The Aromatic Strand of a DUF6876 Domain and the Nanobody Loops Built Against It

The most distinctive residue of this site is a tryptophan exposed on a β-strand, with a tyrosine on either side and a lysine just beyond. This aromatic stretch belongs to the target, a DUF6876 domain-containing protein from bacteria. Around it lie two small loop residues, a patch of hydrophobic strand residues, a phenylalanine on a separate loop, and the tyrosine near the end of the chain. The binder was a nanobody, a single antibody domain that reaches its target through three loops, CDR1 to CDR3. Both the structures and the binding outcomes described here were computed; none was measured in an experiment.

The target sequence was: MKGHKMHLEIQDLSQFTGTQYWYKNSLFPGYTYTDGVKYVATQANAYWLMDAILSHQLIPKVKRELFQQWTLTLTENSAAVLVCDDGNDNVVMQIHIAFTDFPLSEIKMYLTNKVLLLPSEY

The starting nanobody had this sequence: QVQLVESGGGVVQPGRSLRLSCAASGSISSIAIVGWYRQAPGKQRELVASIMVGSVHPNYADSVKGRFTISRDNSKNTMYLQMNSLKPEDTAVYYCYARVLSELNEEVYRQYIYWGQGTQVTVSS

In silico complex, binder last:
């Protein structure tokens, strides 16, 4: 039996069509996240993904984008690329991740008005 | 508490336009998301359009993209749904809604959903 990594499947995300709670981020004050983002973070041990997205809000070119689409895409050798775009296919920033055990080949999150949410929750 | 009052529904022929309005009152500073749902007879309620307050990126159902436009007039606390090129399939009761935040504790806001009364839109020849 491997460690206690929890299941996350793509169909589990479709249940998040709205959120009952908005959770305050303790490390990045003023930011919140939704039930769907919390589900991903807990089920995939992926609070690091939220931290990566929110820490890049310190960069002016990222911060000034009022609507941000963040896409994590797994690549070869357990690596990944995390891309921020403006929702109109204009890349703002790209971050290489050397290793991740994230269980889905791709996930998208929106960041707007300091709220991190799943596209299905918008 | 938030109160939402819709207006602008009616009967129109296919290809015509209607504009729905939704006036908000009460504790409106806590509104986080506003939008429109619709429900046709015998069908589940479906999202039509939404926008987060402070965002420039509205969300639309695929079936209405390019034909419907959500907008807001902050000076009147009013949201609009401009519905162009109406089709019989758009026939439904349209509800405006607001998602409102209330601080539950130092870590969490609770979201509440408030609904308007609904306004009937009928598109028929």
């Amino acid at each position: 039996m491997k460690g206690h990594k929890m299941h996350l499947e793509i169909q589990d995300l479709s249940q998040f069509t709205g959120t009952q709670y908005w959770y305050k981020n303790s490390l990045f004050p003023g930011y919140t996240y939704t039930d769907g983002v919390k589900y991903v973070a807990t089920q995939a041990n992926a609070y690091w993904l939220m931290d990566a997205i929110l820490s890049h809000q310190l960069i002016p070119k990222v911060k000034r984008e009022l609507f941000q689409q963040w896409t994590l895409t797994l690549t070869e050798n357990s690596a990944a690329v995390l891309v921020c775009d403006d929702g109109n296919d204009n890349v703002v920033m790209q971050i290489h991740i050397a290793f991740t055990d994230f269980p889905l080949s791709e996930i998208k999150m929106y960041l707007t008005n300091k709220v991190l949410l799943l596209p299905s929750e918008y | 508490q938030v109160q939402l009052v819709e207006s602008g529904g009616g009967v129109v022929q296919p290809g015509r336009s209607l504009r729905l309005s939704c006036a908000a009152s009460g504790s409106i500073s806590s509104i986080a998301i506003v939008g429109w749902y619709r429900q046709a007879p015998g069908k589940q309620r479906e999202l039509v359009a939404s926008i987060m307050v402070g965002s420039v990126h509205p969300n639309y159902a695929d079936s209405v993209k390019g034909r419907f436009t959500i907008s807001r007039d902050n000076s009147k606390n009013t949201m609009y749904l401009q519905m162009n090129s109406l089709k019989p399939e758009d026939t439904a009761v349209y509800y405006c809604y607001a998602r409102v935040l209330s601080e539950l504790n130092e870590e969490v806001y609770r979201q509440y959903i408030y609904w308007g009364q609904g306004t009937q839109v009928t598109v028929s020849s």

Residues are numbered sequentially along each chain as shown. In the starting model, the long CDR3 of the binder ran beside the target strand. Binder Tyr109 paired backbone to backbone with target Trp22, and binder Glu107 did the same with target Lys24, whose charge was also met by a salt bridge from binder Glu103. Binder Gln111 reached target Thr19, Gln20 and Trp22. The CDR2 covered the other half of the site, with Met52 among target Thr112, Asn113, Val115, Leu117 and Tyr122, and His57 against target Phe67. Each mutant below was compared with the incumbent, the best design up to that point.

The first mutant carried R110S, in CDR3. Arg110 lay against the ring of target Tyr21, at one end of the aromatic stretch. As a result of R110S, predicted affinity decreased, by a plain margin, and the starting design remained the incumbent. Ser110 still touched Tyr21 in the model. Serine is much smaller than arginine and carries no charge, so it probably covered less of the tyrosine ring.

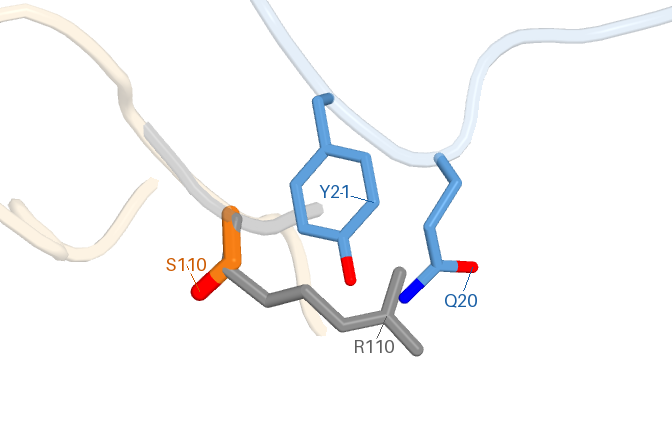
Close-up of R110S, with the old side chain in gray, the new one in orange and target residues Gln20 and Tyr21 in blue. Each close-up shows one of several predicted models, with close polar atoms joined by dashes; the description keeps to bonds found in a majority of the models.

The second mutant, Y109H, changed the centre of CDR3. Tyr109 paired with target Trp22 through its backbone, while its side chain lay across Trp22, Lys24 and Thr32. The outcome of Y109H for engagement of the target was a predicted loss, and a large one; the incumbent stood. The model no longer placed the binder with confidence, so no new contacts could be read. Histidine is smaller and more polar than tyrosine, which may suit it poorly to covering a tryptophan.

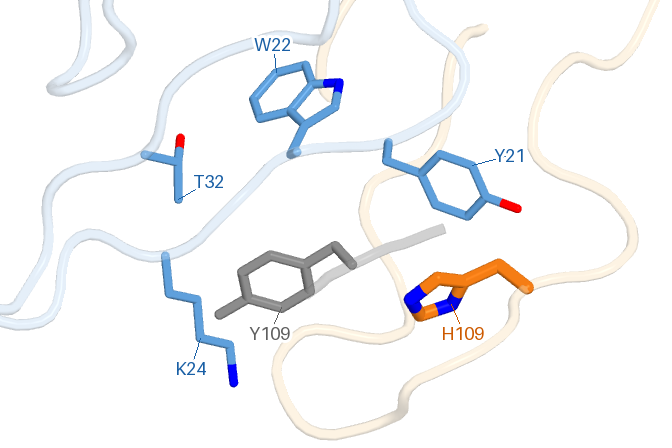
Close-up of Y109H, laid onto the earlier design's pose, with target residues Tyr21, Trp22, Lys24 and Thr32.

Three mutations then came together in CDR3: N105A, E107D and Q111N. Asn105 and Glu107 both held target Lys24 through their backbones. Gln111 did more: its side chain hydrogen-bonded to the backbone of target Thr19 and to Trp22, and its backbone paired with Gln20. With all three introduced into the binder, binding to the target was predicted to weaken greatly, and the incumbent was kept. The predicted complex lost its definition, leaving no contacts to compare. Asparagine has the same amide as glutamine on a shorter side chain, so reduced reach at position 111 is one possible cause, but the three mutations were not separated here.

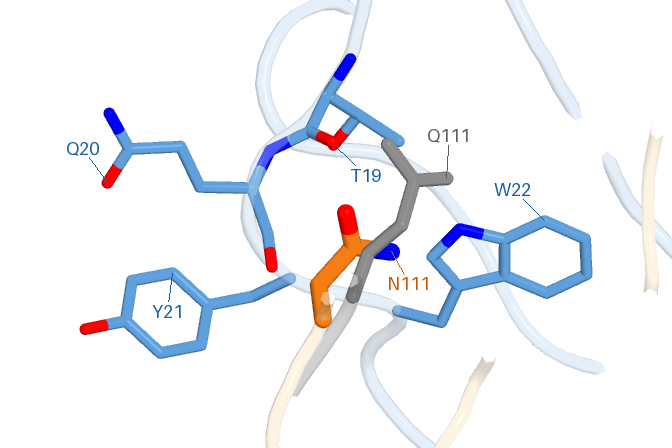
Close-up of Q111N, laid onto the earlier design's pose, with target residues Thr19, Gln20, Tyr21 and Trp22.

The mutant V53L turned to CDR2. Val53 met the target through its backbone, which hydrogen-bonded to target Asn113. What the prediction showed on introducing V53L was steady binding, about level with the incumbent, which was therefore retained. Leu53 kept the backbone bond, and binder Arg110 gained a hydrogen bond to target Tyr21. Because the contact at position 53 came from the backbone, a somewhat larger hydrophobic side chain probably mattered little.

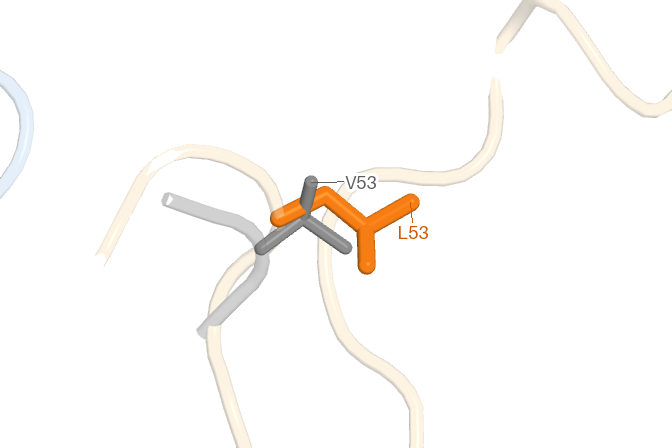
Close-up of V53L, with no target residue close enough to be drawn.

The next mutant joined V53I in CDR2 to L101Y and E107R in CDR3. Val53 made its backbone bond to target Asn113, Leu101 rested on target Trp22, and Glu107 paired through its backbone with target Lys24. As a result of V53I, L101Y and E107R together, predicted affinity decreased plainly, and the incumbent was unchanged. Yet contacts had been added. Tyr101 still covered Trp22 and also reached Thr19, with a side-chain hydrogen bond to its backbone, while binder His57 found target Gly87. Both backbone contacts at positions 53 and 107 survived, but Gln111 lost its hydrogen bond to Trp22. Arg107 also set a positive charge near the positive Lys24, which may have contributed, though no single mutation can be blamed.

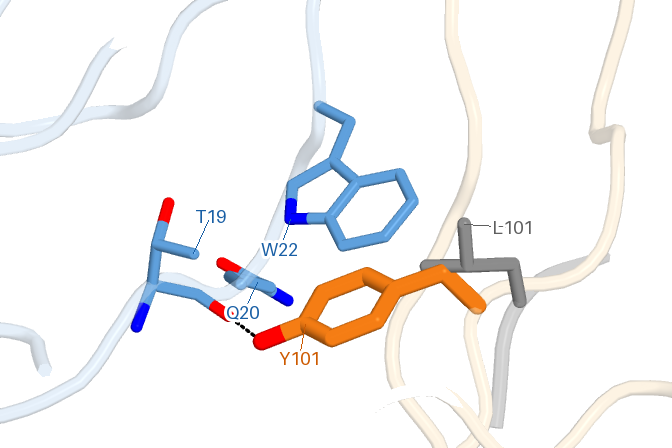
Close-up of L101Y, with target residues Thr19, Gln20 and Trp22.

Another CDR3 mutant combined L104W, Y109Q and R110I. Leu104 only grazed target Tyr21, and Arg110 lay more fully against the same residue. Tyr109 was the residue paired with Trp22 and spread over Trp22, Lys24 and Thr32. The outcome of this combination for engagement of the target was a predicted loss, again a large one, and the incumbent stayed in place. No reliable arrangement of the interface emerged. Glutamine has no aromatic ring to set against Trp22, which may account for part of the loss, but the share of each mutation remained unknown.

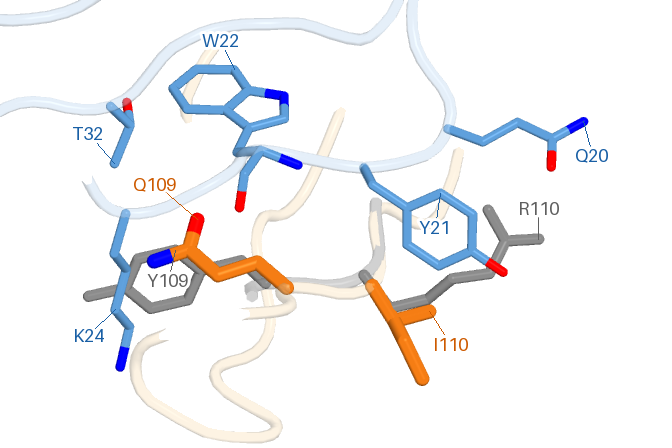
Close-up of Y109Q and R110I, laid onto the earlier design's pose, with target residues Tyr21, Trp22, Lys24 and Thr32 and Gln20.

The mutation E107D was then tried alone. Glu107 sat opposite target Lys24 and was joined to it backbone to backbone. With E107D introduced into the binder, binding to the target was predicted to improve, by a plain margin, and this mutant became the new incumbent. Asp107 kept the backbone pairing. Elsewhere in the binder, the side chains of Ser50 and Arg99 gained hydrogen bonds to the backbones of target Tyr122 and Glu121, and the backbone of Met52 gained one to Tyr122; Asn105 lost its backbone bond to Lys24. Aspartate keeps the negative charge on a shorter side chain, which may have let the loop settle a little differently.

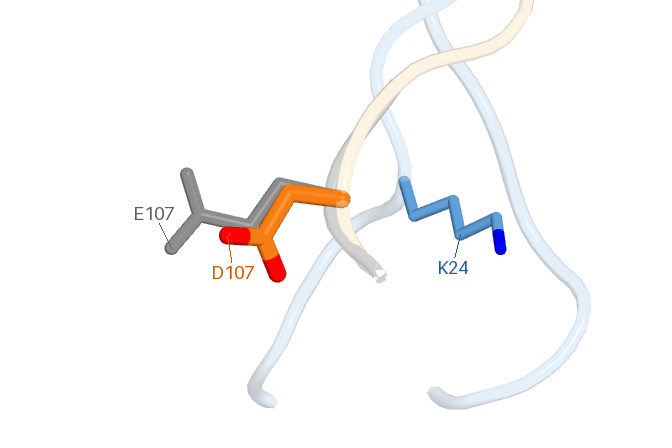
Close-up of E107D, with target residue Lys24.

With Asp107 carried forward, R110Q revisited the arginine that lay against target Tyr21. What the prediction showed on introducing R110Q was looser binding, plainly so, and the incumbent with Asp107 was kept. Gln110 still touched Tyr21, but binder Arg99 lost its hydrogen bond to the backbone of target Glu121. Glutamine, like the serine tried earlier, is smaller than arginine and uncharged, so bulk and positive charge both seem likely to count here.

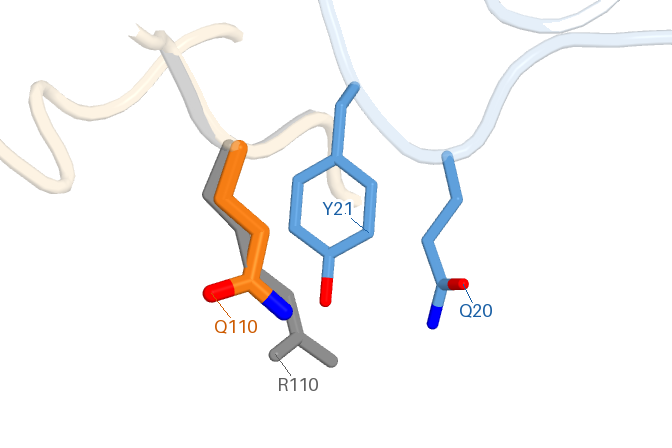
Close-up of R110Q, with target residues Gln20 and Tyr21.

A further mutant carried V56T in CDR2 with V108W and Q111E in CDR3. Val56 lay against target Leu66, and Val108 sat between target Tyr21 and Tyr23. Gln111 held the backbone of Thr19 and the side of Trp22, touched Gln20, and paired with it through the backbone. As a result of the three mutations, predicted affinity decreased sharply, and the incumbent was not replaced. The model gave no dependable pose. Tryptophan is far bulkier than valine and may not have fitted between the two tyrosines, but the new charge at position 111 was an equally open explanation.

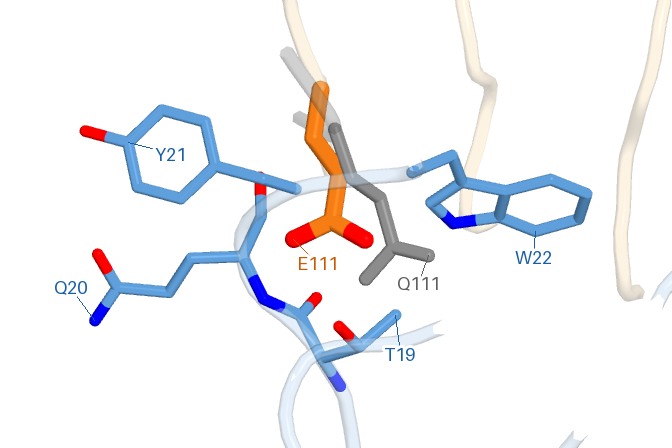
Close-up of Q111E, laid onto the earlier design's pose, with target residues Thr19, Gln20, Tyr21 and Trp22.

Q111E was next made by itself, replacing the same glutamine with its contacts to target Thr19, Gln20 and Trp22. The outcome of Q111E for engagement of the target was a predicted loss, and a large one, so Gln111 was retained in the incumbent. Once more the interface could not be placed with confidence. Glutamate is close to glutamine in size but negatively charged, and that charge may have been poorly tolerated in this setting.

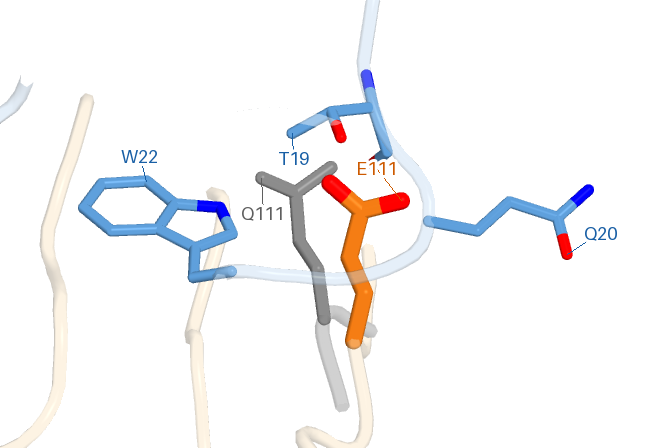
Close-up of Q111E, laid onto the earlier design's pose, with target residues Thr19, Gln20 and Trp22.

The mutant Q111Y placed an aromatic residue at that position, where the glutamine had bridged target Thr19, Gln20 and Trp22. With Q111Y introduced into the binder, binding to the target was predicted to weaken greatly, and the incumbent held. No trustworthy contacts were left to describe. Tyrosine is larger than glutamine and lacks its amide, so it probably could not replace the polar contacts.

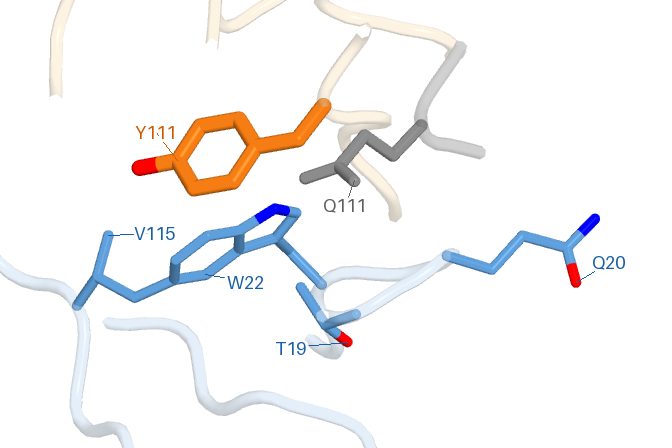
Close-up of Q111Y, with target residues Thr19, Gln20, Trp22 and Val115.

N105R, E106L and Y109I were then combined in CDR3. Asn105 now only brushed target Lys24, Glu106 held that lysine through its backbone, and Tyr109 covered Trp22, Lys24 and Thr32 while pairing with Trp22. What the prediction showed for this combination was much looser binding, and the incumbent was kept. The binding mode became uncertain. The mutations added a positive charge and removed a negative one near Lys24, and also took away the aromatic ring at position 109; any of these could have hurt.

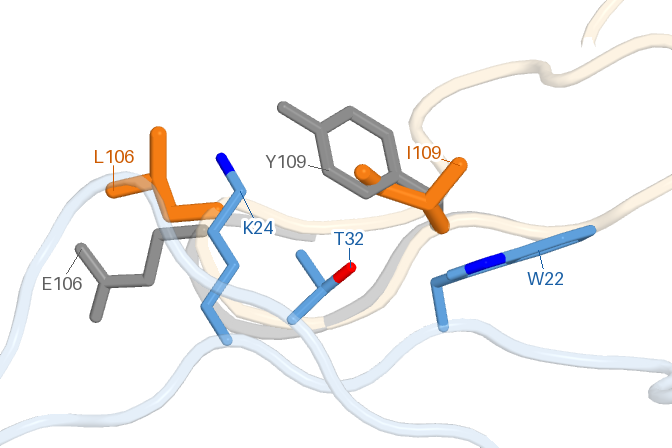
Close-up of Y109I and E106L, with target residues Trp22, Lys24 and Thr32.

V53T returned to the CDR2 residue whose backbone bonded to target Asn113. As a result of V53T, predicted affinity held about level, and the incumbent kept its valine. Thr53 made the same backbone bond. Threonine is close to valine in size, and its added polarity seemed to matter little where the side chain made no listed contact.

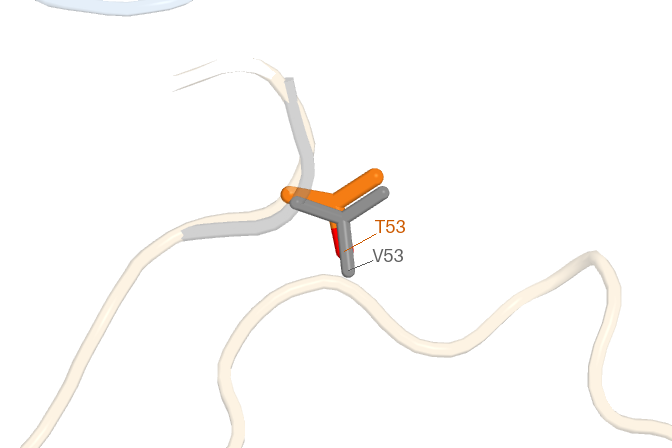
Close-up of V53T, with no target residue close enough to be drawn.

The mutant H57T changed the CDR2 histidine that lay against target Phe67 and bonded through its backbone to Tyr122. The outcome of H57T for engagement of the target was a predicted loss, of plain size, and the incumbent was unchanged. Thr57 kept both contacts in kind. Threonine is smaller and has no aromatic ring, so it probably covered Phe67 less well.

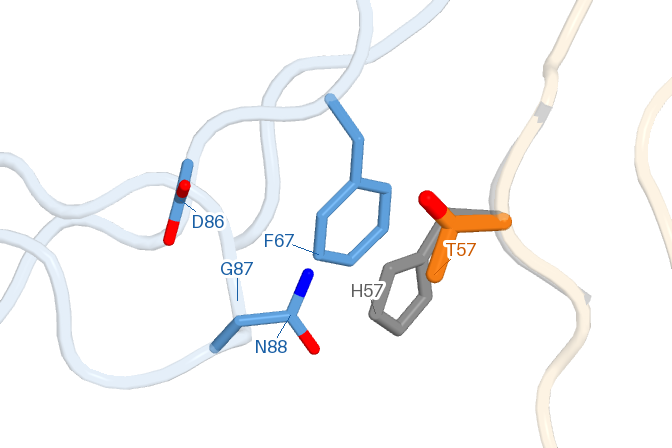
Close-up of H57T, with target residues Phe67, Asp86, Gly87 and Asn88.

V56T and Q111E were then brought together with I113K. Val56 rested on target Leu66, Gln111 made its contacts with Thr19, Gln20 and Trp22, and Ile113, near the end of CDR3, had no steady contact with the target. With the three introduced into the binder, binding to the target was predicted to improve plainly, and the triple mutant became the new incumbent. Thr56 stayed against Leu66. Glu111 kept its contact with Thr19, its backbone pairing with Gln20 and its hydrogen bond to Trp22, but lost the bond to the Thr19 backbone. Lys113 did not touch the target steadily. Its positive charge may have offset that of Glu111 nearby, but V56T and I113K were never separated, and the contacts alone do not explain the gain.

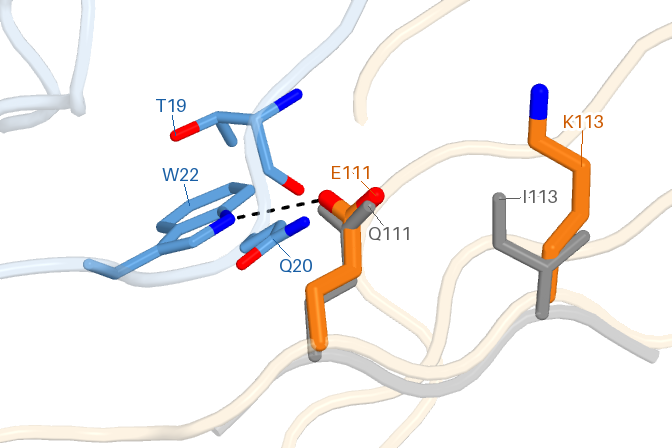
Close-up of Q111E and I113K, with target residues Thr19, Gln20 and Trp22.

On this incumbent, P58R replaced a CDR2 proline that only skimmed target Tyr122. What the prediction showed on introducing P58R was tighter binding, by a plain margin, and the mutant was taken forward as the incumbent. Arg58 itself made no steady contact. Neighbouring His57 now also lay against Tyr122, while binder Ile33 lost its contact with Trp22. Proline is rigid, and its removal may have let His57 shift, though this is only an inference.

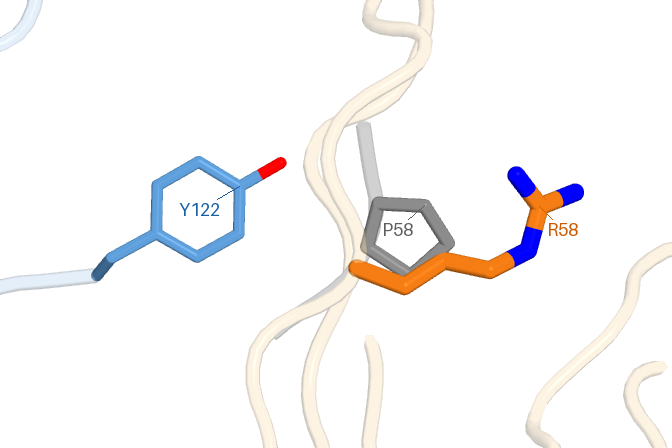
Close-up of P58R, with target residue Tyr122.

The mutant G54P, H57S and E111L spanned both loops. Gly54 only just met target Asn113, His57 covered Phe67 and Tyr122, and Glu111 held Thr19, Gln20 and Trp22. As a result of these mutations, predicted affinity decreased sharply, and the incumbent was retained. The model could not settle the interface. Serine offers no ring to Phe67 and leucine no polar group to Trp22, so either could have contributed, as could the rigid proline.

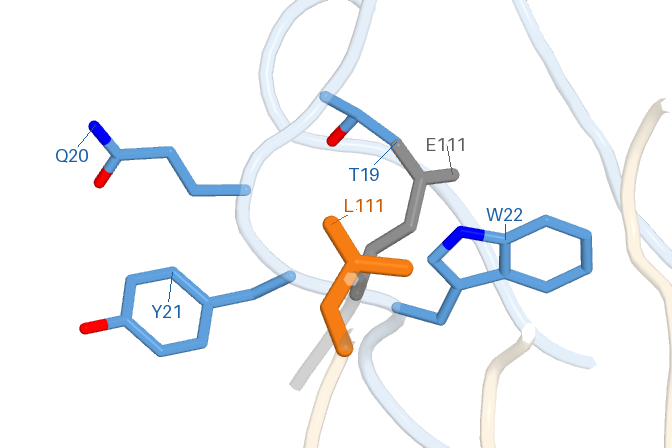
Close-up of E111L, laid onto the earlier design's pose, with target residues Thr19, Gln20, Tyr21 and Trp22.

The best design overall was therefore the mutant completed by P58R, which carried V56T, P58R, E107D, Q111E and I113K relative to the start. It was predicted to bind far better than the starting nanobody, with a confidently modelled interface. Its sequence was: QVQLVESGGGVVQPGRSLRLSCAASGSISSIAIVGWYRQAPGKQRELVASIMVGSTHRNYADSVKGRFTISRDNSKNTMYLQMNSLKPEDTAVYYCYARVLSELNEDVYREYKYWGQGTQVTVSS

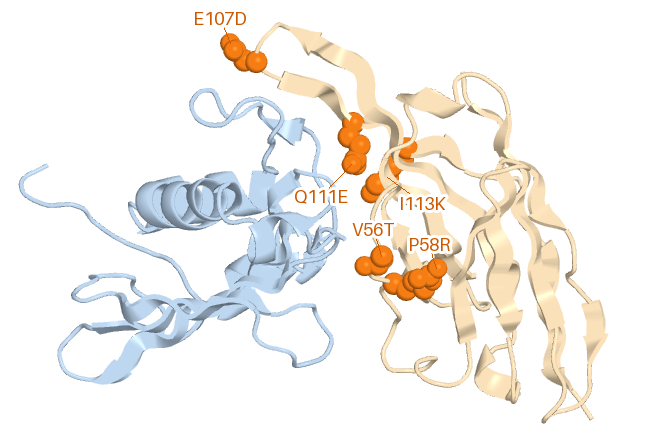
The whole final complex, with the target in pale blue, the binder in pale orange and the side chains that differ from the start as orange spheres.

Taken together, the predictions favoured a binder that lines its CDR3 along the target's aromatic strand and closes CDR2 over Phe67 and Tyr122. At position 109 they favoured tyrosine, set against Trp22: histidine alone was predicted to be far worse, and glutamine and isoleucine appeared only in combinations that failed. At position 110 they favoured arginine against Tyr21, since both serine and glutamine were predicted to weaken binding. Near Lys24, aspartate at position 107 was favoured over glutamate, and added positive charge is best avoided, although arginine there was tried only in company.

Position 111 called for a polar side chain that could reach Trp22, but its preference depended on context. Glutamine served in the earlier incumbents, tyrosine failed, and glutamate failed alone yet belonged to a predicted improvement when V56T and I113K came with it. A mutation rejected in one background may thus deserve another trial in a different one.

In CDR2, position 57 favoured histidine over the smaller threonine, for its cover of Phe67 and later Tyr122. Position 53 tolerated leucine and threonine, as expected where the backbone makes the contact, and arginine was favoured over proline at position 58 despite touching nothing steadily. Met52, Ser55 and Glu103 also carried contacts in the final model, with Met52 on the hydrophobic patch and Glu103 on Lys24, but they were never varied, so their importance is only presumed. Extra contacts were no guarantee of a better prediction, and a design for this site should first protect the CDR3 pairing with Trp22 and Lys24.